The target is protein-glutamate methylesterase from Clostridium.

Target sequence: MKRISAIVIGASTGGPKAIEKILMSLPNNLDVPIFIVQHMPKGITKGFANRLNDKCKLNVVEAEDGMKIQNNYVYVAPGGQHMEIISKERISLNMKPHVRGVRPSVDNLFISASKTYKNELLGIVLTGMGKDGTNGVLDIKSRGGTVLVESEETSIIYGMPKSAYEIGKIDEVIPLQDIAKGIVSYVKGEH

Starting minibinder sequence: ESELERIFKRYAKKIKSKKSKDFFGNTDAWHKYLDKRFDELIDEIKEAGLDIDSEEFWDLWEEFF

Structure prediction before any mutation:
């Protein structure tokens, strides 16, 4: 069983509630960092992160450029900037053009993290319209990483997880209420 | 009904009036449309002197978006 060293999560419409449900169910000793892109406007992602931090056992913060990457931290990409994981040590933020109409994009997070963590990356695609994250899933799978997608039954908008699923390479389809358990299972090597 | 809730309902209705079929097959255009509507929503809430980080704000965000 390969070791998981980092988690990336992508979501859009319906994502805030989905992310909250997952993070509230995670233990405080997961021993990996989590990086999140939620399609969300500039100016409110700090409040979103702070609200999650108050409800969760993990430390949830809005990412800043150069911020240190720590286990048991959750880093939320700030609205209006792309978040890329180009080293295991520090967050990289940039103002490169919108990707498919969004910034941050799930693809930029997933692809950069995949190059950095290789087969030790766990990727998760949640509810949202469109196909952001699909190219990222292709990259993760090409490097031997693990990908979970939210089930159609629990997705508010079954667009992004459907597009990822249709690649035909994802590892598991999981209803929202079971995703936190799935994360723990893969991280602990017990699935 | 609070002033914050009235603002959210107006923007949710505005977004719904552009039915998803108007953007089917063009998710880039849909996301650009949403971005502009969300910027307008946040600006209007701030102009009204309302808190964009209140418990009510996040309850409404989760309800409508």
């Amino acid at each position: 069983m390969k070791r998981i060293s980092a988690i990336v999560i992508g979501a859009s419409t319906g994502g805030p509630k989905a992310i909250e449900k997952i993070l509230m169910s995670l233990p405080n000793n997961l021993d990996v960092p989590i990086f999140i892109v939620q399609h969300m406007p500039k100016g409110i992602t700090k409040g979103f992160a702070n609200r999650l931090n108050d409800k969760c056992k993990l430390n949830v913060v809005e990412a800043e450029d150069g911020m240190k990457i720590q286990n048991n931290y959750v880093y939320v990409a700030p609205g209006g900037q792309h978040m890329e994981i180009i080293s295991k040590e520090r967050i990289s933020l940039n103002m490169k053009p919108h990707v498919r109409g969004v910034r941050p994009s799930v693809d930029n997070l997933f692809i950069s993290a995949s190059k950095t963590y290789k087969n030790e990356l766990l990727g998760i695609v949640l509810t949202g319209m469109g196909k952001d994250g699909t190219n990222g899933v292709l990259d993760i799978k090409s490097r031997g990483g693990t990908v979970l997608v939210e089930s159609e039954e629990t997705s508010i908008i079954y667009g992004m997880p459907k597009s990822a699923y249709e690649i035909g390479k994802i590892d598991e389809v999981i209803p929202l209420q079971d995703i936190a358990k799935g994360i723990v299972s893969y991280v602990k090597g017990e699935h | 009904e609070s002033e914050l809730e009235r603002i959210f309902k107006r923007y949710a209705k505005k977004i719904k009036s552009k039915k998803s079929k108007d953007f089917f097959g063009n998710t880039d255009a849909w996301h650009k449309y949403l971005d502009k509507r969300f910027d307008e929503l946040i600006d209007e809430i701030k102009e009204a002197g309302l808190d964009i980080d209140s418990e009510e704000f996040w309850d409404l965000w989760e309800e409508f978006f």

Every structure and binding outcome described here comes from computational prediction, and none was measured.

## Candidate 1: position 27

The starting design is the first baseline. In its second helix, threonine 27, which rests against the target's Gly130, changes to tryptophan. The calculation disfavors this candidate. It cannot be placed reliably on the target, perhaps because a large indole ring does not fit so near the target's backbone.

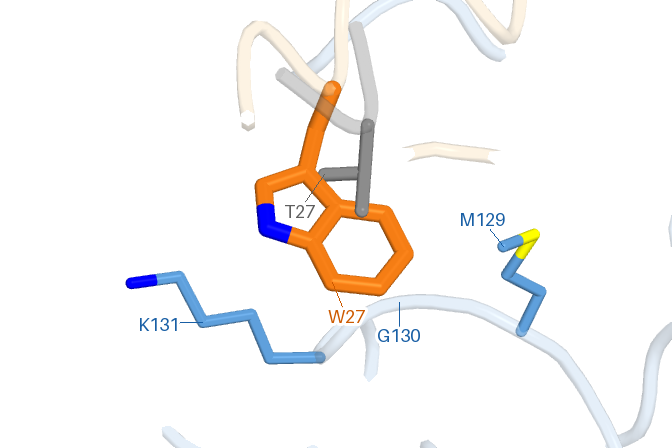
Threonine 27 (gray) to tryptophan (orange), overlaid on the baseline pose, with target Met129, Gly130 and Lys131 in blue. The close-ups each come from a single predicted structure, whose polar contacts are dashed; the discussion ignores those that don't recur across predictions.

## Candidate 2: positions 39 and 65

The mutations are aspartate 39 to glutamate and phenylalanine 65 to histidine. Asp39 grazes target Pro41, while the terminal Phe65 makes a backbone-to-backbone hydrogen bond with target Gly14. The pair is predicted to bind more weakly. Its pose is uncertain, and neither mutation can be singled out.

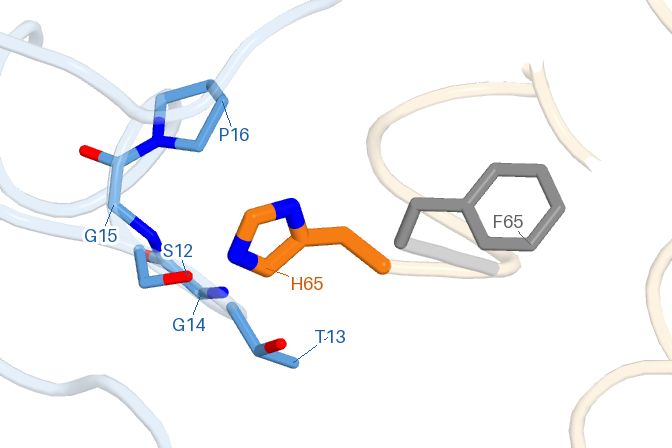
Phenylalanine 65 to histidine, overlaid on the baseline pose near target residues Ser12 through Pro16.

## Candidate 3: position 65

Phenylalanine 65, the backbone partner of target Gly14, changes to threonine. Predicted binding is essentially unchanged. Thr65 only brushes target Thr13, so the ring and the hydrogen bond both seem dispensable. The binder's Glu62 also loses a salt bridge to target Arg51 and an unfavorable approach to target Glu20, effects that may cancel.

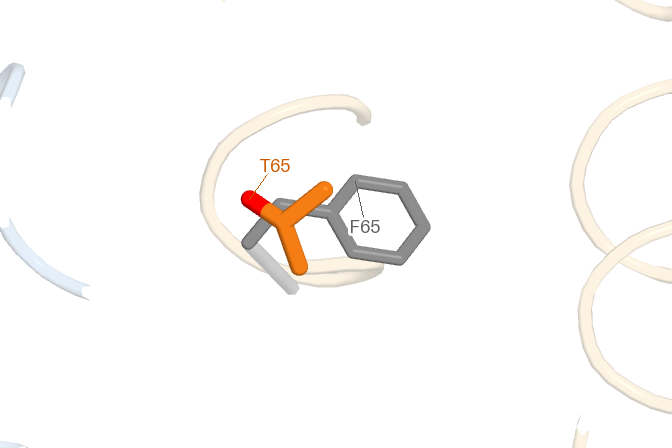
Phenylalanine 65 to threonine, with no target residue close enough to draw.

## Candidate 4: positions 31 and 61

This candidate combines histidine 31 to arginine with tryptophan 61 to tyrosine. His31 lies against target Gly101 and Val102 and hydrogen-bonds to the Met129 backbone. Trp61, in the third helix, covers target Pro41 and Ile44.

The calculation has no preference between candidate and baseline. Arg31 still touches Val102 and hydrogen-bonds to target Ser12, while Tyr61 meets target Pro16, Met40 and Ile44. One aromatic ring can plausibly replace another on this nonpolar surface.

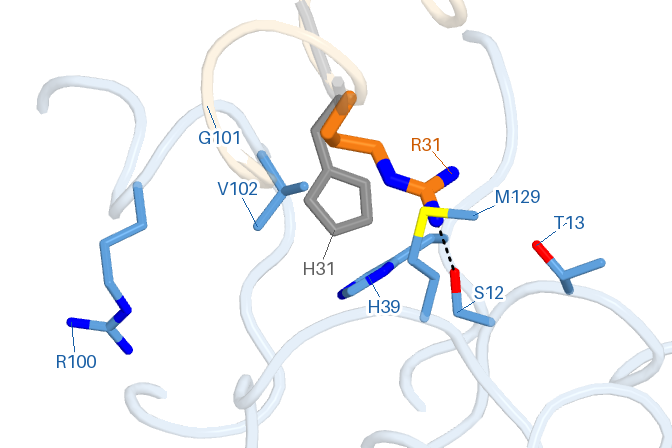
Histidine 31 to arginine, with target residues including Ser12, Gly101, Val102 and Met129.

## Candidate 5: position 59

Aspartate 59, a third-helix residue salt-bridged to target Arg51, changes to proline. The candidate is expected to bind about as well as the baseline. Pro59 leans against Arg51, the binder's Glu55 loses its own bridge to that arginine, and the binder's Ser20 reaches target Met129. The new packing may offset the lost charge pairs.

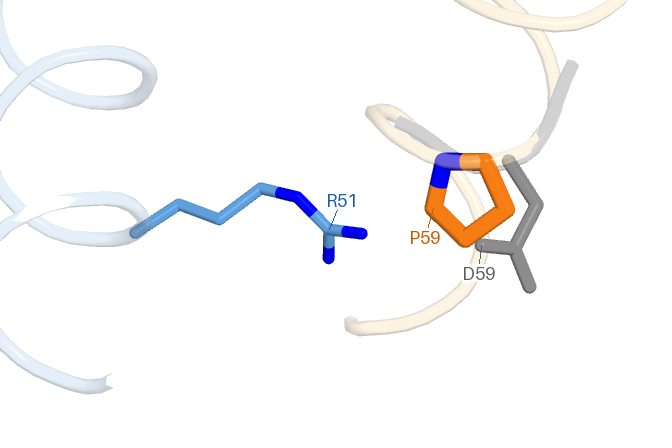
Aspartate 59 to proline, beside target Arg51.

## Candidate 6: positions 28 and 39

Two second-helix residues change: aspartate 28 to tryptophan and aspartate 39 to phenylalanine. Asp28 sits against target Arg100, and Asp39 skims target Pro41. A weaker binder is expected, and no dependable pose emerges. Removing an acid beside an arginine could be costly, as could the added bulk at either site.

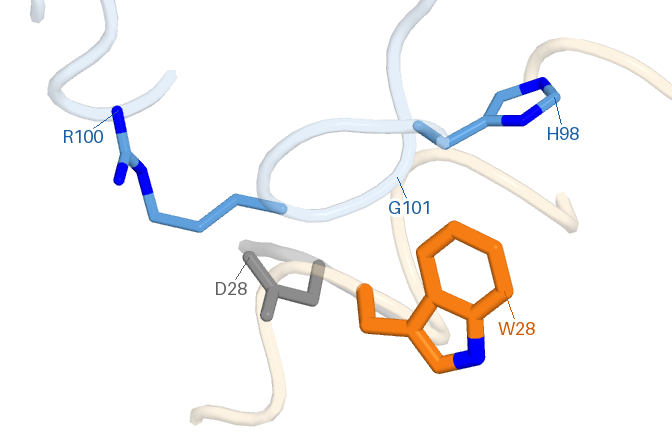
Aspartate 28 to tryptophan, near target His98, Arg100 and Gly101.

## Candidate 7: positions 35 and 57

Here the mutations are aspartate 35 to threonine and phenylalanine 57 to tryptophan. Asp35 lightly touches target His98 and Gly101, and Phe57 contacts target Ile44. This combination is disfavored by the calculation, and its placement is unresolved. The larger ring might crowd Ile44, or threonine might destabilize the second helix.

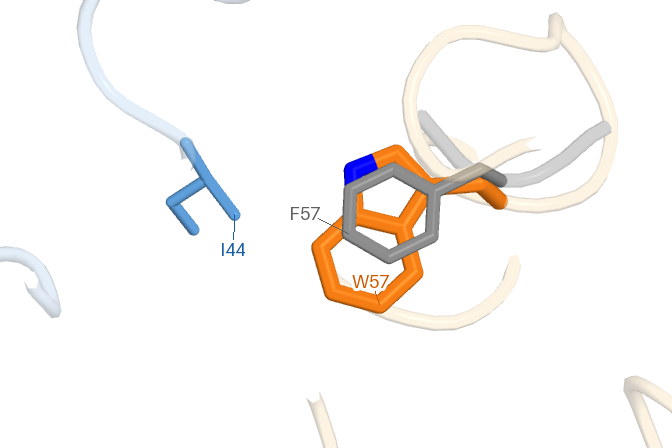
Phenylalanine 57 to tryptophan, beside target Ile44.

## Candidate 8: positions 31 and 39

Histidine 31 to glutamine is paired with aspartate 39 to glutamate. His31 contacts target Gly101, Val102 and the Met129 backbone, while Asp39 just reaches target Pro41.

The prediction stays level with the baseline. Gln31 keeps the Gly101 and Val102 contacts without the hydrogen bond, and Glu39 has no lasting partner. Tolerance of Glu39 here casts suspicion on His65 in candidate 2, although that mutation is not tested alone.

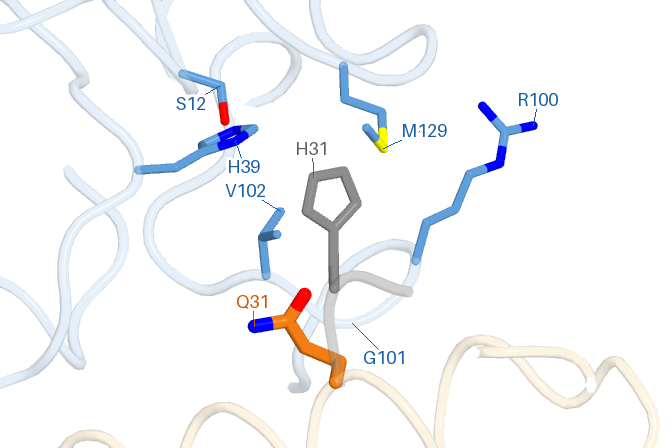
Histidine 31 to glutamine, with target residues including Gly101, Val102 and Met129.

## Candidate 9: position 19

In the first helix, lysine 19, which makes no persistent contact with the target, changes to arginine. This candidate is predicted to bind more tightly and becomes the baseline. Arg19 settles against target Met129. Since the charge is conserved, the gain probably comes from arginine's longer reach and flat guanidinium group, which can lie along a methionine.

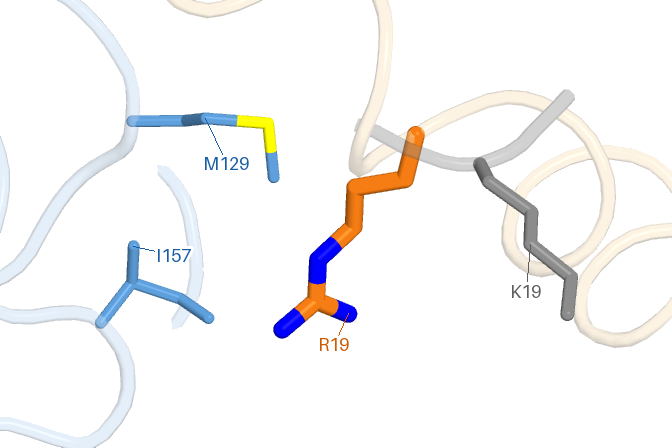
Lysine 19 to arginine near target Met129 and Ile157, with the earlier binder overlaid on the new pose.

## Candidate 10: positions 42 and 61

With Arg19 retained, the mutations are isoleucine 42 to histidine and tryptophan 61 to valine. Both original residues touch target Ile44, and in this baseline Trp61 also covers target Pro16 and Pro41. The result is expected to be a much weaker binder, and it has no trustworthy pose. Histidine brings polarity to a greasy patch, and valine covers far less of it than tryptophan or tyrosine. Either could be responsible.

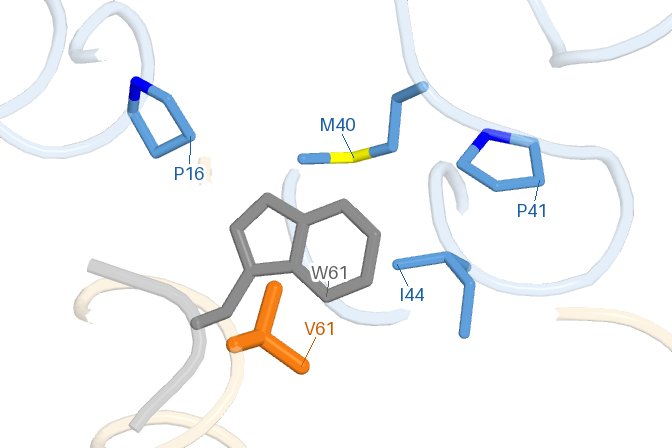
Tryptophan 61 to valine, facing target Pro16, Met40, Pro41 and Ile44.

## Candidate 11: position 55

Glutamate 55, salt-bridged from the third helix to target Arg51, changes to leucine. The calculation disfavors the mutation. Leu55 makes only glancing contact with Arg51, so it seems to give up a charge pair for little packing.

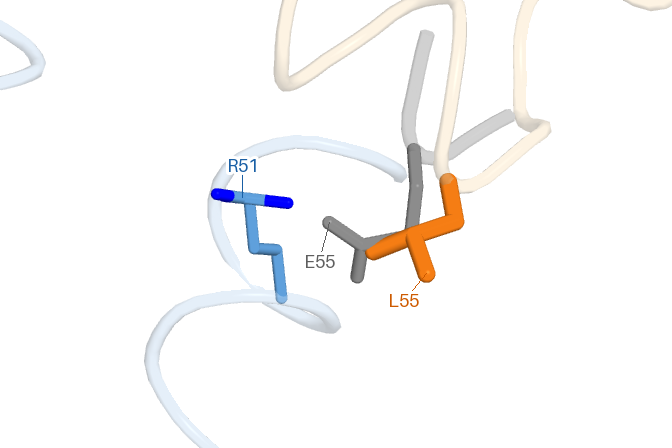
Glutamate 55 to leucine, beside target Arg51.

## Candidate 12: position 55

The same partner of target Arg51 changes again, this time glutamate 55 to aspartate. Predicted binding holds steady. Asp55 preserves the salt bridge, suggesting that charge matters more than length here. The bridge cannot be the whole explanation, however, since candidate 5 loses it with no net penalty.

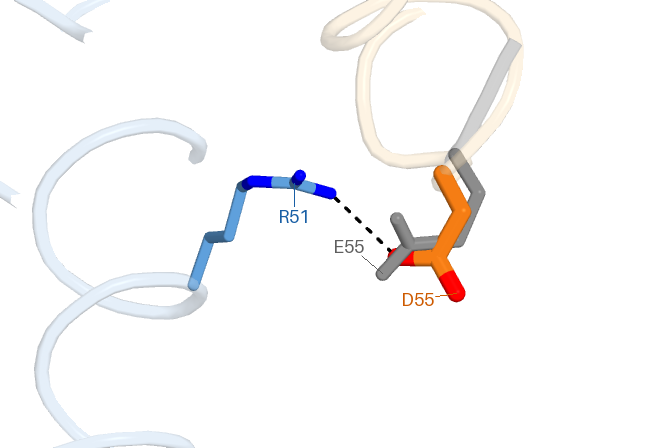
Glutamate 55 to aspartate, beside target Arg51.

## Candidate 13: position 58

The mutation is tryptophan 58 to serine. From the third helix, Trp58 contacts target Met40, Ile44, Gly47, Phe48 and Arg51. The candidate is predicted to bind far more weakly and cannot be positioned with confidence. A small polar side chain presumably leaves this largely hydrophobic site empty, which marks Trp58 as a likely anchor.

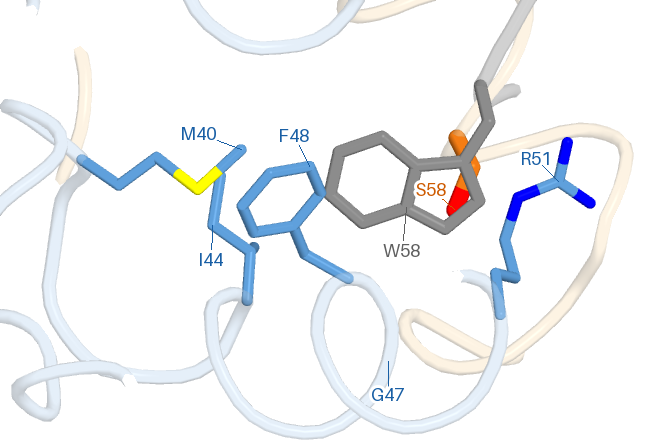
Tryptophan 58 to serine, among target Met40, Ile44, Gly47, Phe48 and Arg51.

## Candidate 14: positions 27 and 42

Threonine 27 to aspartate accompanies isoleucine 42 to tyrosine. In this baseline, Thr27 brushes target Arg100 and Gly130, and Ile42 rests on target Ile44. The pair is strongly disfavored by the calculation, leaving the pose in doubt. As in candidate 10, a more polar ring replaces Ile42, hinting at a preference for a compact aliphatic residue. Both candidates, though, carry a second mutation.

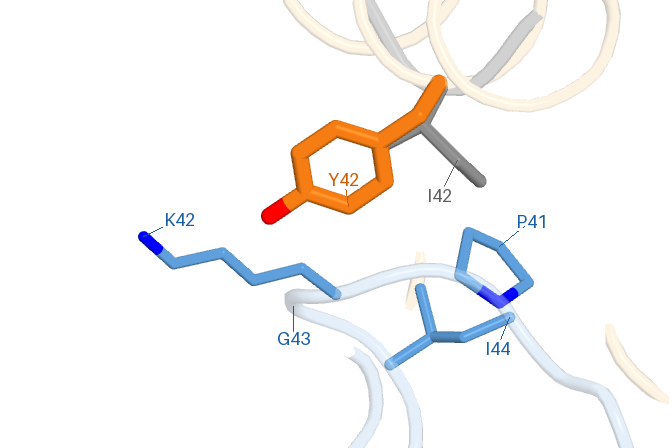
Isoleucine 42 to tyrosine, overlaid on the baseline pose near target Pro41 through Ile44.

## Candidate 15: positions 31 and 65

The mutations are histidine 31 to leucine and phenylalanine 65 to leucine. His31 touches target Gly101 and Val102, and Phe65 hydrogen-bonds to target Gly14 through the backbone.

The candidate is expected to be neither a stronger nor a weaker binder. Leu31 keeps Val102, while Leu65 makes no consistent contact. The binder's Asp59 also loses its bridge to target Arg51, and Trp61 loses target Pro16. Position 31 appears permissive, perhaps because every residue tried there reaches Val102.

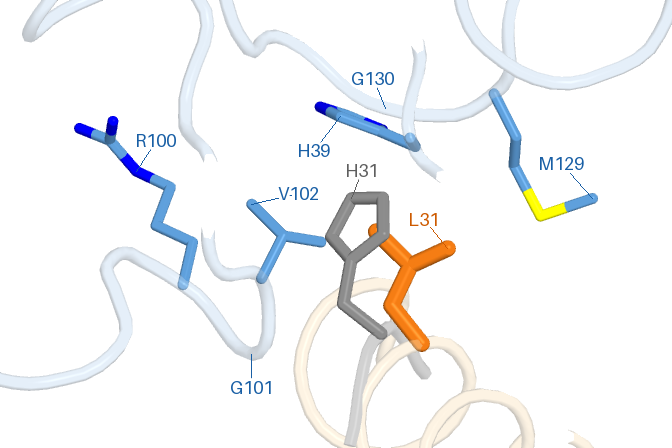
Histidine 31 to leucine, with target residues including Gly101, Val102 and Met129.

## Candidate 16: positions 35 and 62

Aspartate 35 to arginine is combined with glutamate 62 to leucine. Asp35 grazes target His98 and Gly101. Glu62 touches target Lys17 and forms a salt bridge with Arg51, but also sits near the target's like-charged Glu20.

This candidate is predicted to bind much more tightly and becomes the baseline. Arg35 hydrogen-bonds to the Gly101 backbone, and Leu62 nestles against target Pro16, Lys17 and Glu20. Elsewhere in the binder, Arg19 reaches target Ile157, Asp28 gains a hydrogen bond to the Gly101 backbone, and Glu55 loses its bridge to Arg51. Replacing repulsion with packing probably helps, as may the new hydrogen bonds, but the two mutations' contributions cannot be separated.

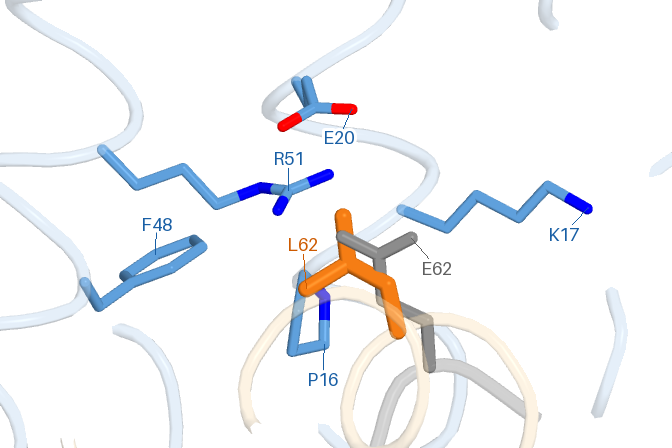
Glutamate 62 to leucine, among target Pro16, Lys17, Glu20, Phe48 and Arg51.

## What the target wants

The best design is candidate 16, which carries lysine 19 to arginine, aspartate 35 to arginine and glutamate 62 to leucine. It is expected to be a much stronger binder than the starting design, and its interface is modelled with confidence.

Final sequence: ESELERIFKRYAKKIKSKRSKDFFGNTDAWHKYLRKRFDELIDEIKEAGLDIDSEEFWDLWLEFF

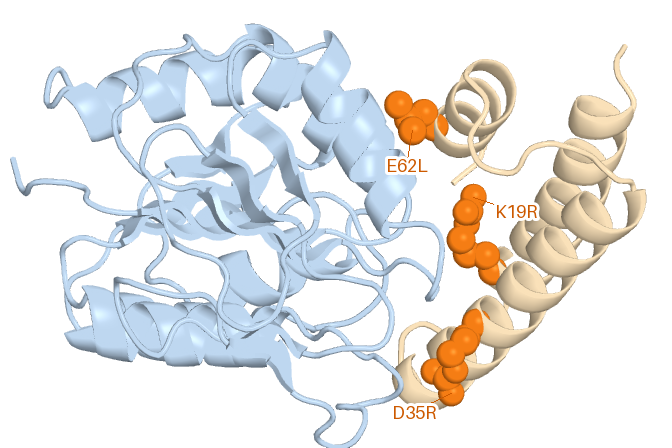
The final complex, with the target pale blue, the binder pale orange and the mutated side chains as orange spheres.

The predictions favor hydrophobic coverage of the target's Pro16, Met40, Pro41, Ile44 and Phe48. The binder supplies it with Trp58, an aromatic ring at 61, Phe38 and Ile42. At target Met129, they favor arginine over lysine at binder position 19, alongside Phe24 and Trp30. They also favor, as a pair, Arg35 bonding to the target's Gly101 backbone and an uncharged Leu62 beside target Glu20.

Near target Arg51, an acid at binder position 55 fares better than leucine, although individual salt bridges can be lost. Position 31 accepts varied side chains, and 65 accepts threonine or leucine. The clearest mutations to avoid are shrinking Trp58 to serine and enlarging Thr27 to tryptophan. Polar rings at 42, valine at 61, histidine at 65 and tryptophan at 28 or 57 also warrant caution, though that evidence comes only from paired mutations.